Scientist: The target is L-threonylcarbamoyladenylate synthase from Candidatus Ornithospirochaeta, possibly just one domain of it. Its site combines a basic loop with hydrophobic strands, and the binder is a 64-residue minibinder.

Target: MADIIAYSPESAEEIGKRLRMGQVGILPCDTIYGLSAKVGECYAERLYEIKNRPQSKSFITLMTKEQLSASSLYVPSDLMQRWPAPLTAILKDKDGSTHAVRVPSDSFLQLVLPISGPIYSTSVNFSGEKSLLTFNDILPVFSSLVDFIVEAPDVKGGMASTLIDATQEPYKIIRQGAYII

Starting binder: MNKNMTEDEFLRAFKAFQETDDAEAYKELVEALGKEAVDILNMVGEDLTDEDALEAFRRYRASQ

A model of the two together, with the target as the first chain:
Amino acid sequence: MADIIAYSPESAEEIGKRLRMGQVGILPCDTIYGLSAKVGECYAERLYEIKNRPQSKSFITLMTKEQLSASSLYVPSDLMQRWPAPLTAILKDKDGSTHAVRVPSDSFLQLVLPISGPIYSTSVNFSGEKSLLTFNDILPVFSSLVDFIVEAPDVKGGMASTLIDATQEPYKIIRQGAYII
Amino acid sequence: MNKNMTEDEFLRAFKAFQETDDAEAYKELVEALGKEAVDILNMVGEDLTDEDALEAFRRYRASQ
Repeated sequence: MADIIAYSPESAEEIGKRLRMGQVGILPCDTIYGLSAKVGECYAERLYEIKNRPQSKSFITLMTKEQLSASSLYVPSDLMQRWPAPLTAILKDKDGSTHAVRVPSDSFLQLVLPISGPIYSTSVNFSGEKSLLTFNDILPVFSSLVDFIVEAPDVKGGMASTLIDATQEPYKIIRQGAYII
Repeated sequence: MNKNMTEDEFLRAFKAFQETDDAEAYKELVEALGKEAVDILNMVGEDLTDEDALEAFRRYRASQ
């Protein structure tokens, strides 16, 4: 059964350390709860198994600007200037692969990410089902599947991030969220 | 490129590809949008509503 952790700035260090150790957790990720694990093939495999998600589908990666700058991704300078923002961009890596990334503006995530390193984030649902949005809906379904759940106030369900294909210019908007680009 | 694909045809093909990796659906999508666009939409397809997917289709078509 998952450990329940209070949602506060004081918990960010514990949460970051758990993620860095390879735990899978559910925590607030900008506009909704996110199912998260640190970046790495074996940690992604846990997320795919938990969700029954096809491995051809990617997860969004959350990171700080500093972590993004240190990465192997080709990051257009105008996007780097726009971040942090509710903007997810699909970028090319030096190895020719593509990745969906965001530098979140959320202050809680900005405390967690420097400790955890980059993390995957995906909706709290099984593949093909609607996202669960509240702690009370999430707990009975996912408590046996994850290592921890952060108990936060109900998220209002604001617009998802704006999602763009930034692998070539001009960028293509795939999903228009609240962020105007 | 197959510039005649309708929005209904796109959505049916995209959902068939998403759900079953249907090779004929993939071929039709690639003919309409190009391989790179289709692979990008597949990569994030679990995060898209039907309306999101249709809007992305419109935007990719307009840029060609």

Colleague: The structures and outcomes here are all computed, so read any effect on binding as a prediction. Initially, the binder's helix 3 lies against the target's Arg53, Lys57, Ser58 and Ile90, while helix 4 covers the target's Lys172 to Arg175.

Scientist: What happens with p.Met43Ala, p.Asp52Lys and p.Ser63Asp?

Colleague: That variant is far inferior by the score, with no reliable placement. Alanine removes most of a helix 3 side chain that rests against the target's Ser58, Ile90, Thr98 and His99. Lys52 may repel the target's Arg175, while Ser63 has little contact to lose. The causes can't be separated.

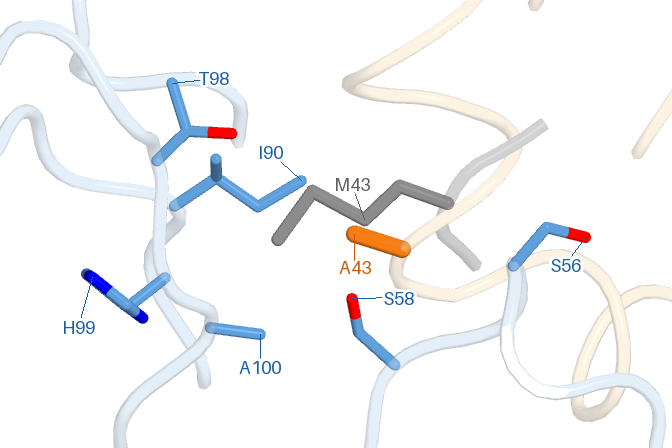
The p.Met43Ala swap near the target's Ser58, Ile90, Thr98 and His99, with the old side chain gray, the new orange and target residues blue. In every panel, a dashed line is a polar contact in that particular model; the text counts only contacts that most of the models share.

Scientist: And p.Ile40Ala with p.Glu46Asp, both in helix 3?

Colleague: Superior by the score, so this becomes the incumbent. Glu46 touches the target's Arg53, Lys57 and Ser127; the shorter Asp46 instead forms salt bridges with Lys51 and Arg53 and hydrogen bonds with Thr122 and the Ser123 backbone. That plausibly outweighs Ala40's lighter contact with the target's Asp165, though neither swap is isolated.

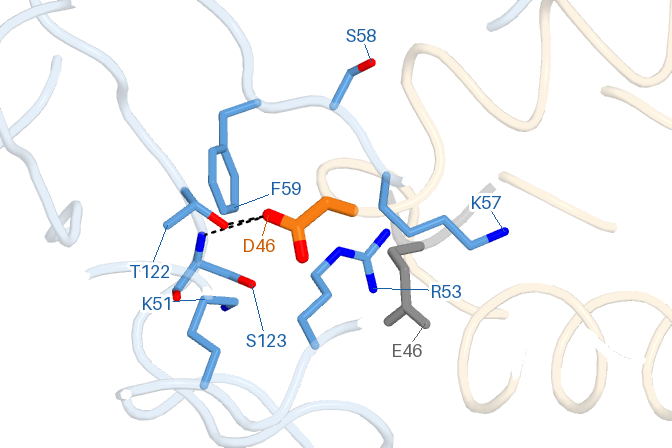
The p.Glu46Asp swap among the target's Lys51, Arg53, Thr122 and Ser123.

Scientist: How about p.Glu19Asn and p.Met43Gln?

Colleague: Level by the score, so neither is kept. In helix 1, Asn19 replaces contact with the target's Gly128 by hydrogen bonds to its backbone and Ser127. Gln43 bonds to the target's Ser58 and Thr98 but leaves His99. The new bonds may only repay the cost of shedding water.

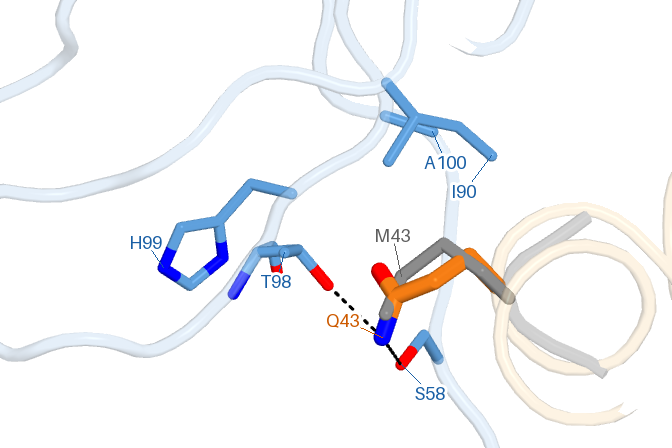
The p.Met43Gln swap beside the target's Ser58, Ile90, Thr98 and His99.

Scientist: What of p.Gln18Tyr with p.Leu48Tyr?

Colleague: By the score it is far inferior, and no dependable complex emerges. Gln18 only skims the target's basic loop, and Leu48, just after helix 3, grazes the target's Leu163, Ile174 and Arg175. Aromatic rings might not fit, but these faint contacts don't settle it.

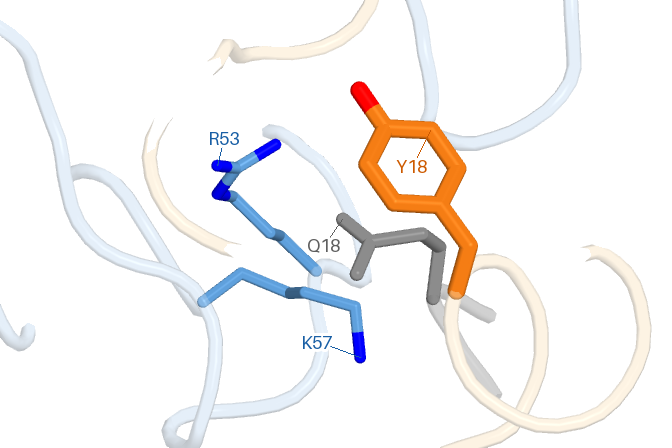
The p.Gln18Tyr swap near the target's Arg53 and Lys57.

Scientist: Take p.Glu19Ser and p.Gly45Asp.

Colleague: Far inferior to the incumbent by the score. Gly45 sits lightly by the target's Arg53, whereas Asp45 pairs with Arg175 in a shifted pose. Ser19 loses the target's Gly128, and binder residues 17, 21 and 42 lose bonds to its Lys57. The new salt bridge seems a poor trade.

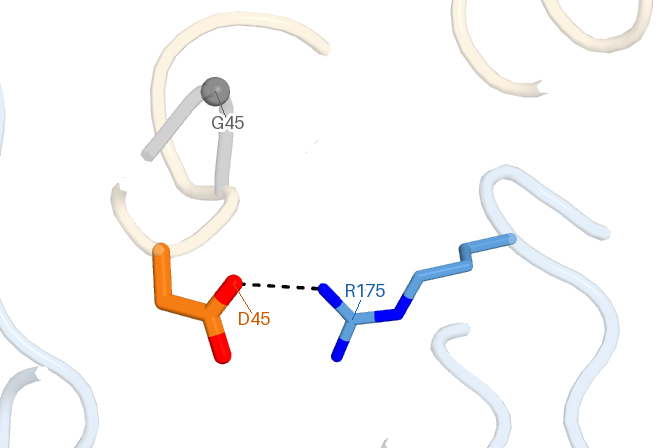
The p.Gly45Asp swap by the target's Arg175, with the old binder overlaid on the new pose.

Scientist: What about p.Phe17Leu, p.Met43Ile and p.Leu48Ile?

Colleague: The score rates it far inferior. Leu17 keeps the backbone bond to the target's Lys57, and Ile48 settles against Ile174. But Ile43 loses the target's Ile90 and His99, and the binder's Asp46 loses Lys51 and Thr122. A branched side chain at 43 may seat helix 3 differently.

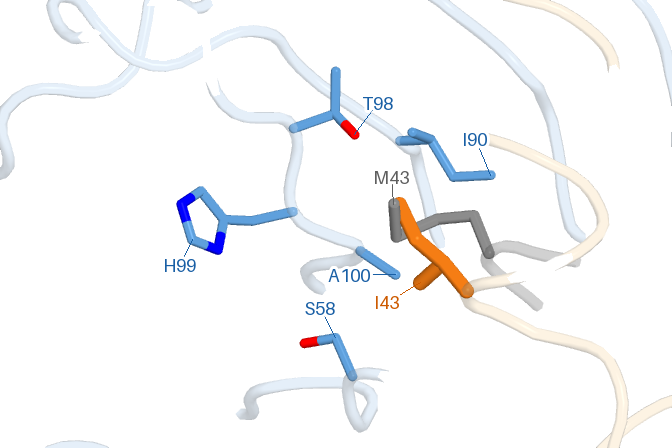
The p.Met43Ile swap near the target's Ser58, Ile90, Thr98 and His99.

Scientist: And p.Glu19Tyr, p.Asp46Tyr and p.Leu48Trp?

Colleague: This one is far inferior by the score, with no trustworthy docking. Tyrosine cannot reproduce Asp46's salt bridges to the target's Lys51 and Arg53, a likely cost. The rings at 19 and 48 may also crowd the target near Gly128 and Ile174.

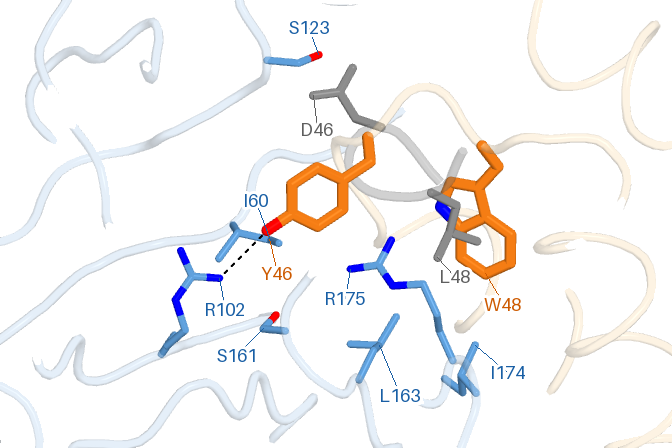
The p.Asp46Tyr and p.Leu48Trp swaps near the target's Ser123, Leu163, Ile174 and Arg175.

Scientist: How do p.Glu19Asp and p.Val44Leu fare?

Colleague: They are inferior by the score. Val44 nestles against the target's Ile90, Leu163 and Ile174; leucine keeps Leu163 but reaches toward Phe59, Ile60 and Ala100. The binder's Asp46 loses its bonds to Thr122 and Ser123, suggesting that extra bulk displaces it. Asp19 also leaves the target's Gly128.

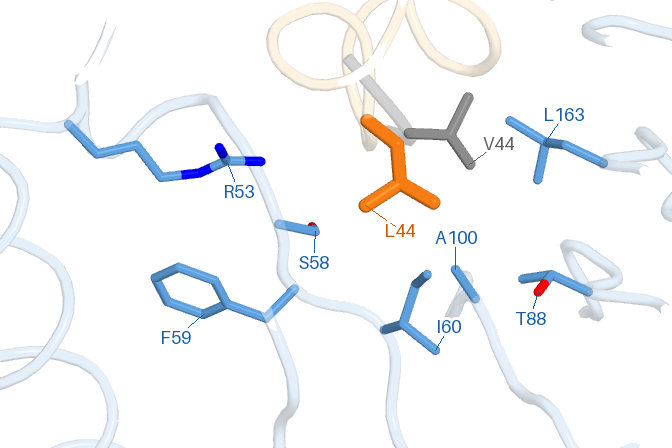
The p.Val44Leu swap among the target's Phe59, Ile60, Ala100 and Leu163.

Scientist: What do p.Gln18Glu, p.Thr20Asn and p.Ala37Asn do?

Colleague: They give a new incumbent, superior by the score. Glu18 turns a glancing contact into salt bridges with the target's Arg53 and Lys57. Asn37, in helix 3, bonds to the target's Lys172, where alanine has no steady partner. Position 20 just brushes the target's Pro54 either way, so the other swaps look likelier contributors.

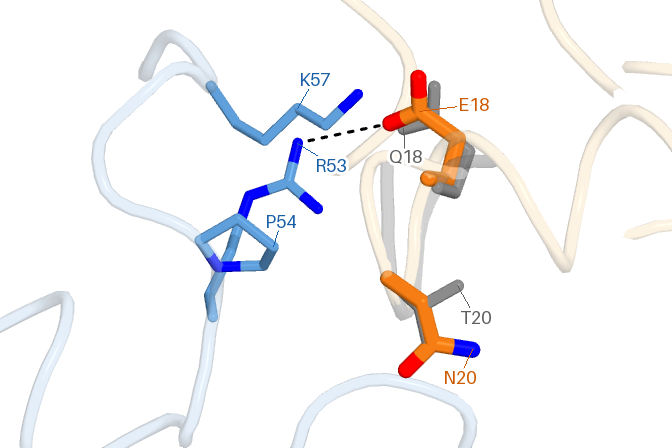
The p.Gln18Glu and p.Thr20Asn swaps beside the target's Arg53, Pro54 and Lys57.

Scientist: Then p.Asn42Asp, p.Met43Gln and p.Asp47Glu?

Colleague: Superior by the score, and all are carried forward. At 42, a hydrogen bond to the target's Lys57 becomes a salt bridge. Gln43 adds bonds to the target's Ser58 and Thr98, this time retaining His99. Glu47 keeps the target's Ile60 and a backbone bond to Arg175, but loses that salt bridge. Gln43 also appears in the earlier level variant, so it may depend on its neighbors.

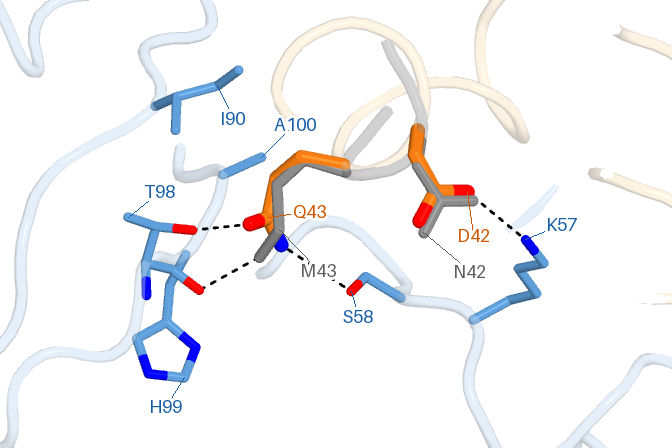
The p.Met43Gln and p.Asn42Asp swaps near the target's Lys57, Ser58, Thr98 and His99.

Scientist: Consider p.Phe17Asn, p.Glu36Phe and p.Asp42Met.

Colleague: By the score, inferior. Asn17 adds a hydrogen bond to the target's Lys57, but uncharged Met42 gives up its salt bridge there, as does the binder's Glu18. Position 36 remains marginal beside the target's Gln168. Lost charge pairing is the likeliest explanation.

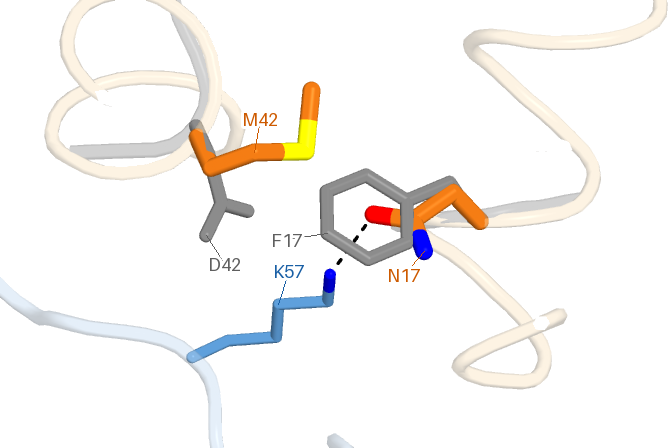
The p.Phe17Asn and p.Asp42Met swaps around the target's Lys57.

Scientist: And p.Glu18Lys, p.Glu19Met and p.Asp46Ser?

Colleague: The variant is inferior by the score. Lys18 forfeits the salt bridges to the target's Arg53 and Lys57, and Met19 leaves Gly128. Ser46 bonds to the target's Arg53 but loses Lys51 and Thr122. Stripping acids from a basic site probably hurts.

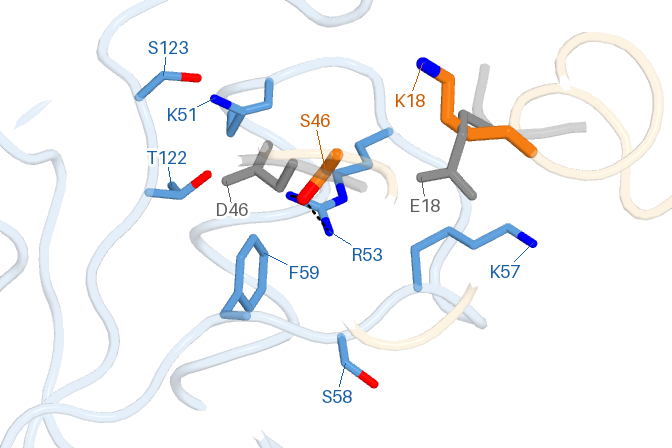
The p.Asp46Ser and p.Glu18Lys swaps near the target's Lys51, Arg53, Lys57 and Thr122.

Scientist: What about p.Phe17Arg, p.Asp21Glu and p.Glu47Gln?

Colleague: The score marks it inferior. Arg17 loses the backbone bond to the target's Lys57. Glu21, in the loop after helix 1, keeps the target's Ser56 but drops the Lys57 salt bridge. Gln47 preserves its contacts, though the binder's Asp46 loses Lys51. Reduced negative charge may again matter.

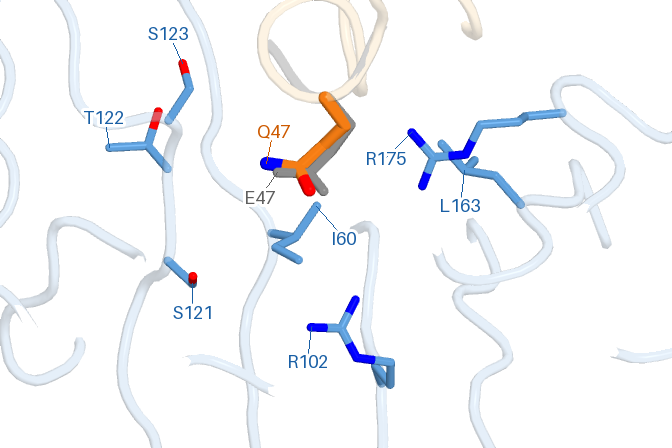
The p.Glu47Gln swap beside the target's Ile60 and Arg175.

Scientist: In helix 4, p.Arg59Gln and p.Tyr60Trp?

Colleague: Far inferior by the score. Gln59 largely withdraws from the target's Ile173, while Trp60 leans on Ile174, which tyrosine only grazes. Farther off, the binder's Glu18 loses its Lys57 salt bridge and Gln43 loses His99. These changes don't readily explain so large a drop.

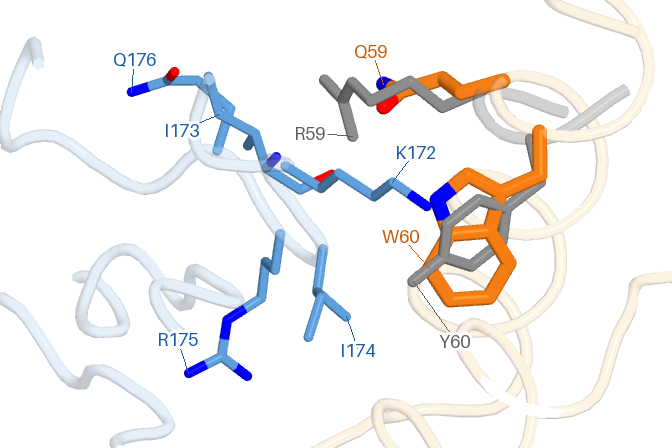
The p.Arg59Gln and p.Tyr60Trp swaps along the target's Lys172 to Gln176.

Scientist: And p.Glu19Asn with p.Tyr60Phe?

Colleague: About equal by the score, so the incumbent stays. Asn19 again bonds to the target's Ser127 and Gly128 backbone without evident gain. Phe60, like tyrosine, hardly meets the target, so the hydroxyl seems dispensable.

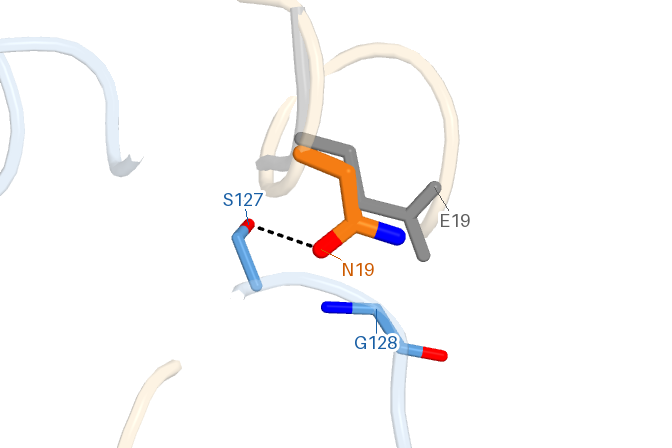
The p.Glu19Asn swap beside the target's Ser127 and Gly128.

Scientist: Which design comes out best?

Colleague: The one carrying p.Gln18Glu, p.Thr20Asn, p.Ala37Asn, p.Ile40Ala, p.Asn42Asp, p.Met43Gln, p.Glu46Asp and p.Asp47Glu. It is far superior to the start by the score, with a confidently predicted interface.

Its sequence: MNKNMTEDEFLRAFKAFEENDDAEAYKELVEALGKENVDALDQVGDELTDEDALEAFRRYRASQ

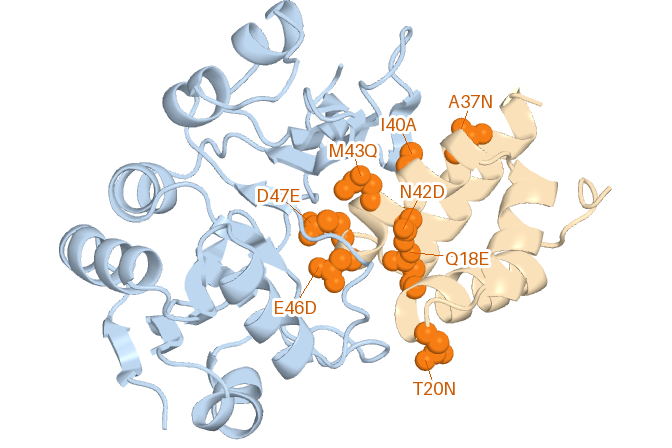
The final complex, target pale blue and binder pale orange, with side chains that differ from the start as orange spheres.

Scientist: So what does this target want?

Colleague: The predictions favor binder acids at 18, 21, 42 and 46, facing the target's Lys51, Arg53 and Lys57, and at 52, facing Arg175. They favor an unbranched glutamine or methionine at 43 against the target's Ile90, Thr98 and His99, and a compact valine at 44 against Leu163. Asn37 supplies a polar partner for the target's Lys172, while the binder's Leu48, Ala56 and Arg59 cover Ile173 and Ile174.

Since the swaps come in groups, individual preferences remain inferences. Still, the predictions argue against removing those acids, placing positive charge near the basic loop, replacing Gly45 with aspartate, enlarging Val44, or putting bulky aromatics at 18, 46 or 48.